Scientist: The target is the bacterial thiamine biosynthesis protein ThiS: MEIRINGREERRKACSIAELVAGRGLTAGSLIVEHNGRIIKQDDWGEVMLGQGDVLEMLNFVGGG

The starting nanobody, numbered sequentially along its chain, is: QVQLVETGGGLVQAGGSLRLSCAASGRLSSFYVMAWFRQAPGTEREFVALIKSDGITRYADSVKGRFVISRDNDKNMAYLQMNSLKSEDTAIYYCGALEIPPLGGGAFEVTGNYWGQGTQVTVSS

Colleague: Every structure and binding outcome we discuss comes from computation, not from experimental measurement.

Scientist: The first mutant is Y32N/K52I. The binder's Tyr32 in CDR1 has no steady target contact, while its Lys52 in CDR2 forms salt bridges with the target's Glu34 and Glu57. What happens?

Colleague: It is predicted to diminish binding, so the starting design remains the incumbent. No reliable pose emerges. Isoleucine cannot pair with those acidic side chains, a plausible cause, though Y32N may contribute.

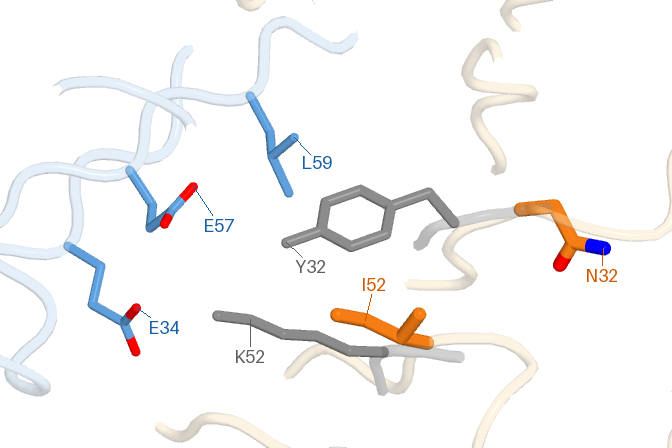
K52I and Y32N near the target's Glu34, Glu57 and Leu59, with old side chains gray, new ones orange and target residues blue. The close-ups each come from a single predicted structure, whose polar contacts are dashed; some don't hold up in repeat predictions, and the text doesn't count them.

Scientist: What about G105R/N113S in CDR3? Gly105 grazes the target's Asn6 and Arg8, and Asn113 grazes its Asn60 and Val62.

Colleague: This pair is predicted to boost binding and becomes the incumbent. Ser113 rests against the target's Phe61 and Val62 and hydrogen-bonds to the Val62 backbone, while Arg105 only brushes Arg8. The smaller serine may fit closer to the target's main chain, although neither substitution is tested alone.

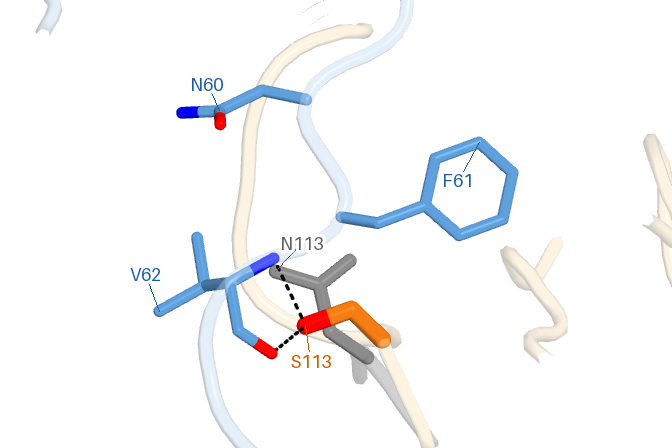
N113S beside the target's Asn60, Phe61 and Val62.

Scientist: Next is A35Y/L50M. Ala35 in CDR1 lies against the target's Phe61, and Leu50 in CDR2 against its Ile32.

Colleague: Predicted binding diminishes sharply, and the complex cannot be placed with confidence. Tyrosine probably needs far more room than Phe61 leaves beside alanine. The more flexible methionine could also fit Ile32 less well.

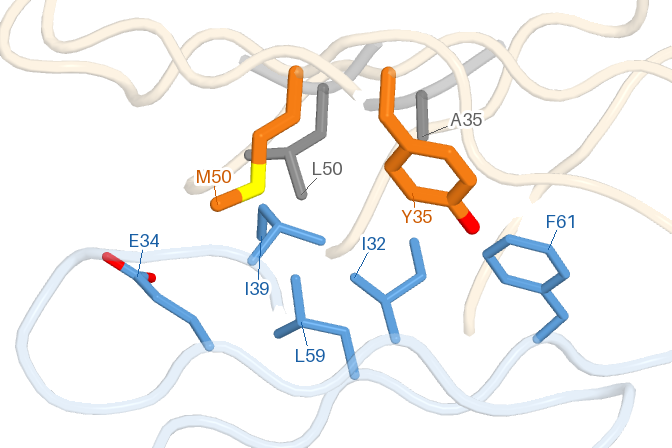
L50M and A35Y with the target's Ile32, Glu34, Ile39, Leu59 and Phe61.

Scientist: And V33W/E109D? Val33 in CDR1 touches the target's Leu59, whereas Glu109 in CDR3 makes no lasting contact.

Colleague: These are predicted to diminish binding greatly, again without a dependable pose. I suspect the tryptophan crowds a hydrophobic spot that valine already fills, but the shortened acid cannot be ruled out.

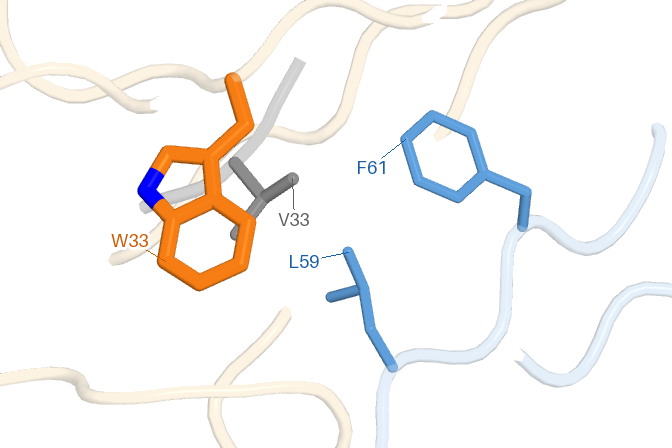
V33W next to the target's Leu59 and Phe61.

Scientist: The incumbent's Ser113 touches the target's Phe61 and Val62 and hydrogen-bonds to the Val62 backbone. How does S113I fare?

Colleague: Isoleucine there is predicted to diminish binding. It still meets Phe61, but loses Val62 and the hydrogen bond. The binder's Pro102 gains contact with the target's Asn6 and Leu59, while its Leu98 loses Leu59 and its Trp115 loses Ser30 and Gly63. A small polar group seems more useful here than extra hydrophobic bulk.

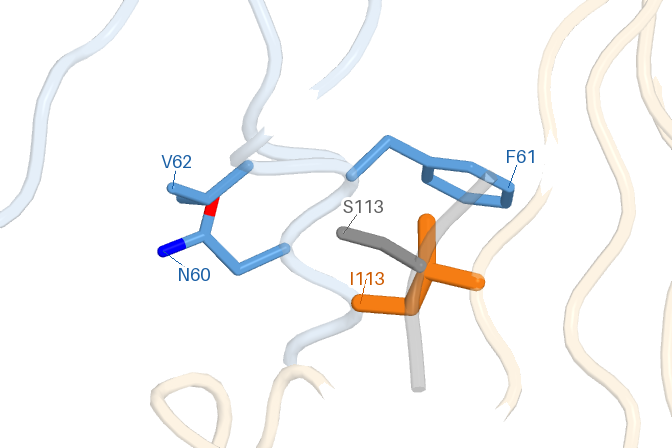
S113I alongside the target's Asn60, Phe61 and Val62.

Scientist: Leu98 in CDR3 sits against the target's Leu59 and Phe61. What does L98A do?

Colleague: Binding is expected to diminish. Ala98 makes no steady contact, and a new hydrogen bond from the binder's Trp115 to the target's Gly63 backbone does not compensate. A methyl group is probably too short to reach that hydrophobic patch.

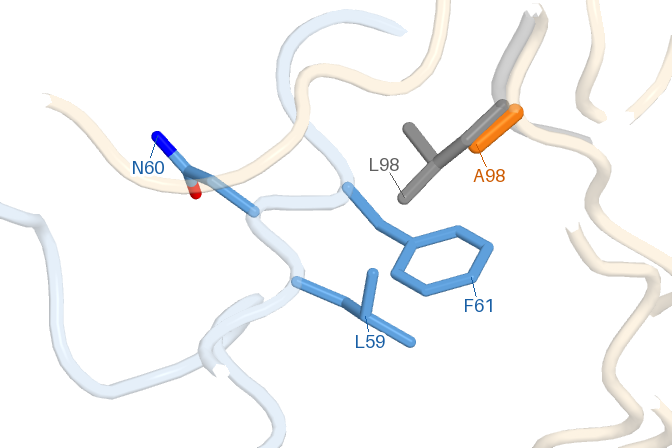
L98A opposite the target's Leu59, Asn60 and Phe61.

Scientist: Consider A35S/G96D. Ala35 contacts the target's Phe61, and Gly96 in CDR3 just brushes the same residue.

Colleague: Together they are predicted to diminish binding, and no convincing pose forms. Both put polar groups near an aromatic ring. Burying aspartate's charge could be especially costly, but the two effects cannot be separated.

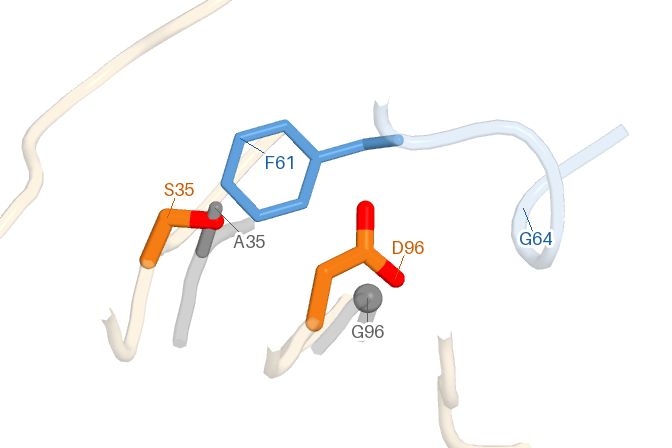
A35S and G96D with the target's Phe61 and Gly64.

Scientist: What if the substitution is S113P, replacing the serine that touches the target's Phe61 and bonds to its Val62 backbone?

Colleague: The prediction is diminished binding. Pro113 touches both residues, but has neither a hydroxyl nor a backbone NH, and the hydrogen bond disappears. The binder's Trp115 also loses its bond to Val62 and its contact with Ser30, though its Ala107 gains a backbone hydrogen bond to the target's Asn6. As with isoleucine, packing apparently cannot replace the bond to Val62.

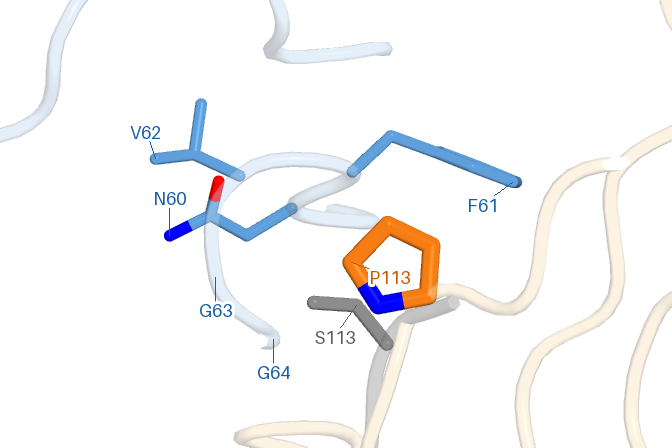
S113P beside the target's stretch from Asn60 to Gly64.

Scientist: How about L98N, at the leucine that meets the target's Leu59 and Phe61?

Colleague: It is predicted to diminish binding and leaves the pose uncertain. Asparagine is close to leucine in size, but its amide likely sheds water without finding a partner on this nonpolar surface.

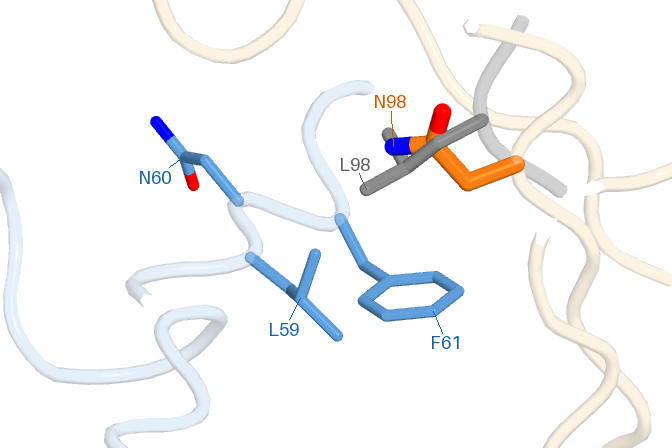
L98N facing the target's Leu59, Asn60 and Phe61.

Scientist: And L98F, at that same contact with Leu59 and Phe61?

Colleague: Modelled binding diminishes drastically, with no trustworthy pose. Hydrophobicity alone appears insufficient, since a broad, rigid ring may not fit. With alanine and asparagine also disfavored, the site seems to need both leucine's shape and its nonpolar character.

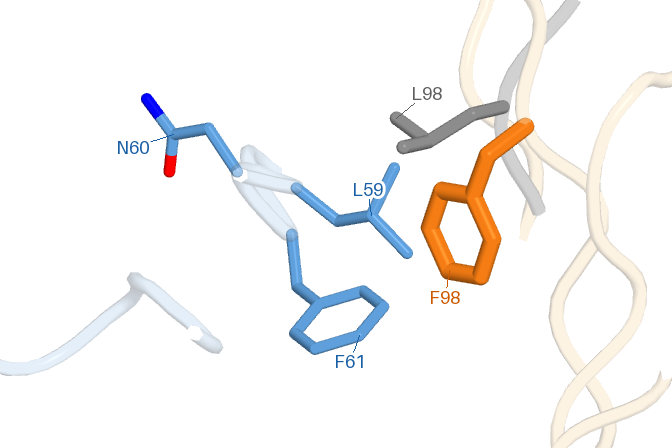
L98F against the target's Leu59, Asn60 and Phe61.

Scientist: Take R58Y/P102V. Arg58 in CDR2 forms a salt bridge with the target's Glu34, hydrogen-bonds to its Gly37 backbone, and lies against both and Ile39. Pro102 in CDR3 has no steady contact.

Colleague: This mutant is predicted to diminish binding. Tyr58 keeps the packing and the Gly37 bond, but offers Glu34 only a neutral hydrogen bond. Val102 grazes the target's Asn6, and the binder's Asp61 gains a salt bridge to the target's Lys41. Losing the charge pairing at Glu34 is a reasonable explanation, though not an isolated one.

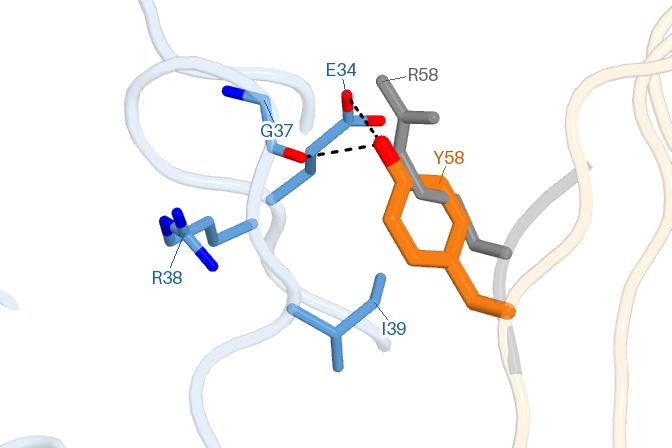
R58Y with the target's Glu34, Gly37, Arg38 and Ile39.

Scientist: In G96N/F108M, both in CDR3, the glycine skims the target's Phe61 and the phenylalanine rests on its Asn6. What is the outcome?

Colleague: Diminished binding is predicted. Asn96 now presses on Phe61, Met108 shifts to the target's Met58, and the binder's Val110 gains Asn60. However, the binder's Leu50 loses Ile32, and its Phe37 and Trp115 lose Ser30. Either substitution might nudge the nanobody away from those existing contacts.

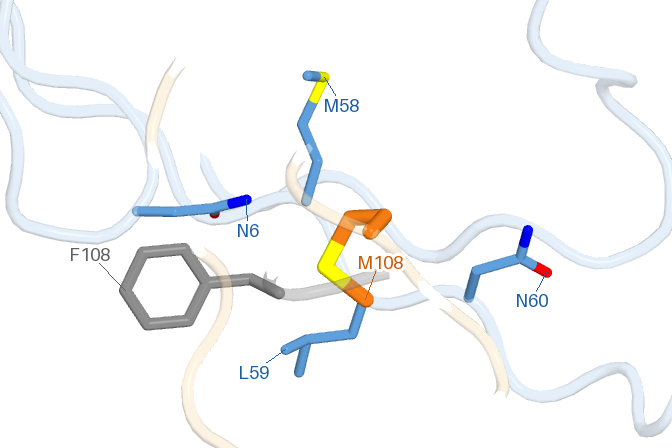
F108M, with the old binder laid onto the new pose, near the target's Asn6, Met58, Leu59 and Asn60.

Scientist: What about F31I/P101R? Neither Phe31 in CDR1 nor Pro101 in CDR3 touches the target consistently.

Colleague: The pair is predicted to boost binding and takes over as the incumbent, which retains G105R/N113S. Neither new residue makes steady contact. The binder's Trp115 gains a hydrogen bond to the target's Gly63 backbone, while its Val33 loses Leu59. The contacts do not really explain the gain; altered loop shape is one possibility.

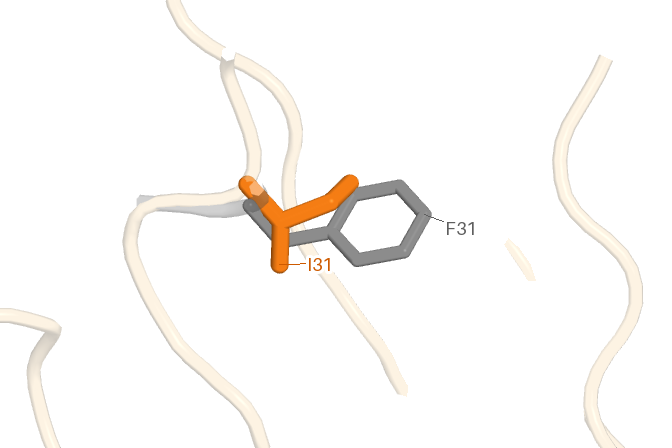
F31I, with no target residue close enough to be drawn.

Scientist: Val110 in CDR3 makes glancing contact with the target's Met58 and Asn60. How does V110L compare?

Colleague: Predicted binding gets a boost, making this the incumbent. Leu110 settles against the target's Leu59 and Asn60. Its extra carbon probably lets it reach a strand that valine only skims, and because this substitution comes alone, the gain belongs to it.

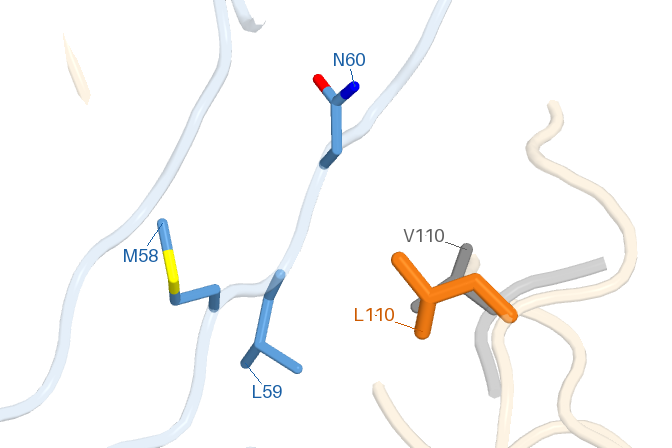
V110L by the target's Met58, Leu59 and Asn60.

Scientist: Now P102V/A107G. Pro102 still lacks a steady contact, and Ala107 in CDR3 lies against the target's Gly7 and Arg8.

Colleague: Binding is predicted to stay about the same, so the incumbent stands. Val102 makes no lasting contact, and Gly107 only brushes the target's Asn6, Gly7 and Arg8. This edge of the interface seems tolerant, unless the substitutions offset each other.

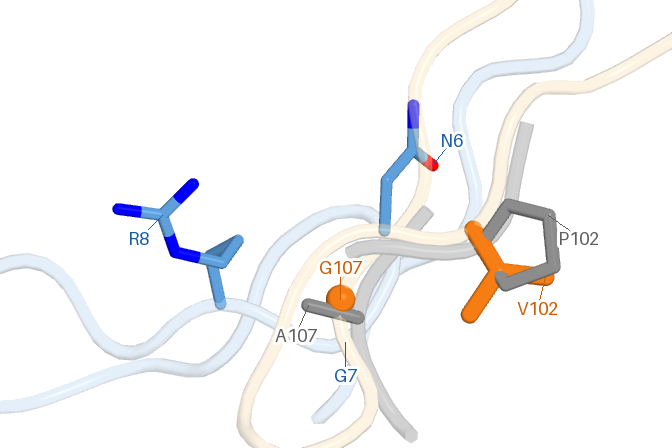
A107G and P102V with the target's Asn6, Gly7 and Arg8.

Scientist: What of R58V/L103E? Arg58 has its salt bridge to the target's Glu34, its bond to Gly37 and its contact with Ile39. Leu103 in CDR3 grazes the target's Arg8.

Colleague: It is predicted to diminish binding severely. Val58 keeps only Ile39. Glu103 forms a salt bridge with Arg8, but the binder's Leu50 loses Ile32 and its Phe108 loses Leu59. A peripheral charge pair apparently cannot replace arginine's network. Tyrosine preserves more of that network, which fits that mutant's smaller predicted loss, although both come with a second substitution.

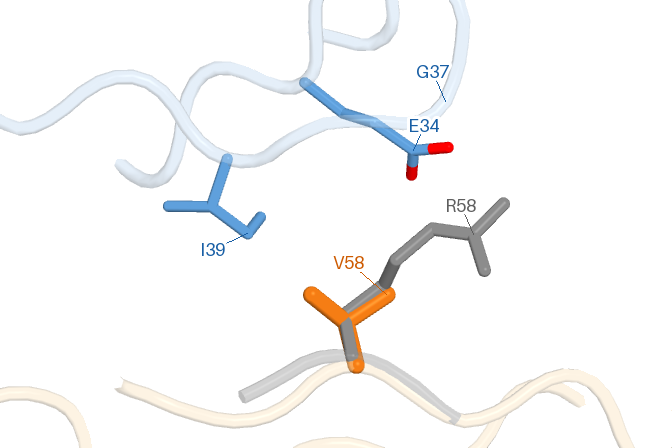
R58V near the target's Glu34, Gly37 and Ile39.

Scientist: And A107G alone, removing the methyl from the alanine that rests on the target's Gly7 and Arg8?

Colleague: Predicted binding is essentially unchanged. Gly107 skims Asn6, Gly7 and Arg8, while the binder's Leu103 moves against Arg8. The methyl seems dispensable, which suggests that P102V is also roughly neutral.

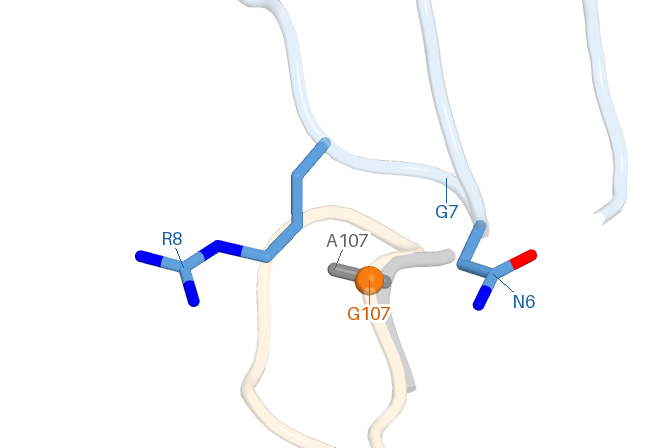
A107G beside the target's Asn6, Gly7 and Arg8.

Scientist: Suppose the mutant is I100K/A107G. Ile100 in CDR3 has no steady contact, and Ala107 again starts against the target's Gly7 and Arg8.

Colleague: No real change in binding is expected, and the incumbent stays. Lys100 finds no steady partner, while Gly107 makes a main-chain hydrogen bond with the Gly7 backbone. The binder's Val33 gains Leu59 and its Leu98 gains Asn60, but its Tyr32 and Phe108 lose Leu59 and its Leu50 loses Ile32. These shifts may simply balance out.

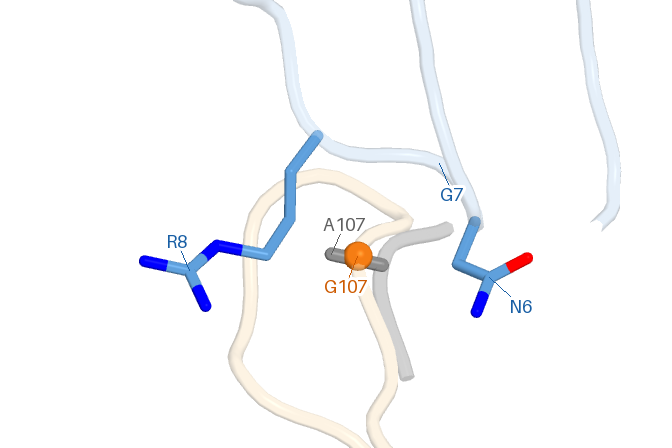
A107G with the target's Asn6, Gly7 and Arg8.

Scientist: How does L103A/L110F do? Leu103 brushes the target's Arg8, and Leu110 sits against its Leu59 and Asn60.

Colleague: That combination is predicted to diminish binding. Ala103 still grazes Arg8, and Phe110 keeps Leu59 but loses Asn60. The binder's Leu98 picks up Asn60, while its Leu50 loses Ile32 and its Phe108 loses Leu59. Position 110 may suit leucine's intermediate size, with valine too short and phenylalanine too bulky, though L103A could share the responsibility.

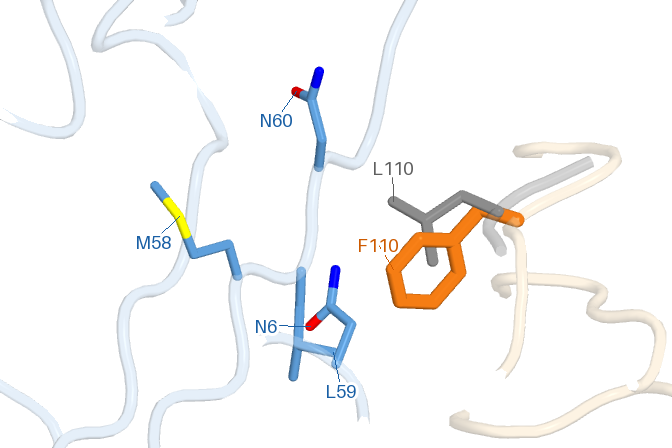
L110F next to the target's Asn6, Met58, Leu59 and Asn60.

Scientist: Which design is best overall?

Colleague: The incumbent carrying F31I/P101R/G105R/V110L/N113S. It is predicted to boost binding greatly over the start, with moderate confidence in the modelled interface. Its sequence is: QVQLVETGGGLVQAGGSLRLSCAASGRLSSIYVMAWFRQAPGTEREFVALIKSDGITRYADSVKGRFVISRDNDKNMAYLQMNSLKSEDTAIYYCGALEIRPLGRGAFELTGSYWGQGTQVTVSS

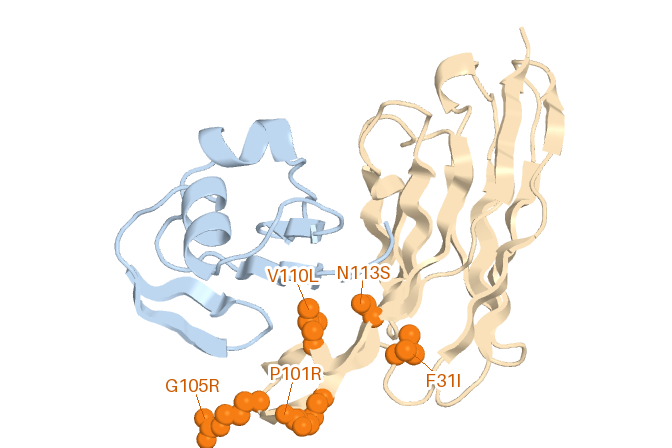
The whole final complex, with the target pale blue, the binder pale orange and side chains that differ from the start as orange spheres.

Scientist: So what does this target want from a binder?

Colleague: The predictions favor closely fitted nonpolar side chains around the target's Leu59 and Phe61. That means leucine at binder positions 98 and 110, and probably small residues at 33, 35 and 96. The binder's Phe37, Phe47 and Leu50 cover the target's Ile32, and its Phe108 spans Asn6, Glu57 and Leu59, though their individual contributions are untested.

The target's Glu34 and Glu57 appear to want positive partners, supplied by Lys52 and Arg58, with the binder's Tyr32 adding a hydrogen bond to Glu57. The target's tail offers backbone hydrogen bonds: Ser113 takes one at Val62, and framework Trp115 bonds to Val62 and Gly63. Binder positions 100, 102 and 107 look more permissive.

The predictions argue against new aromatic bulk in the hydrophobic center, shrinking Leu98, placing polar groups against Phe61, removing the positive charges facing Glu34, or giving up the hydrogen bond at position 113 for nonpolar packing.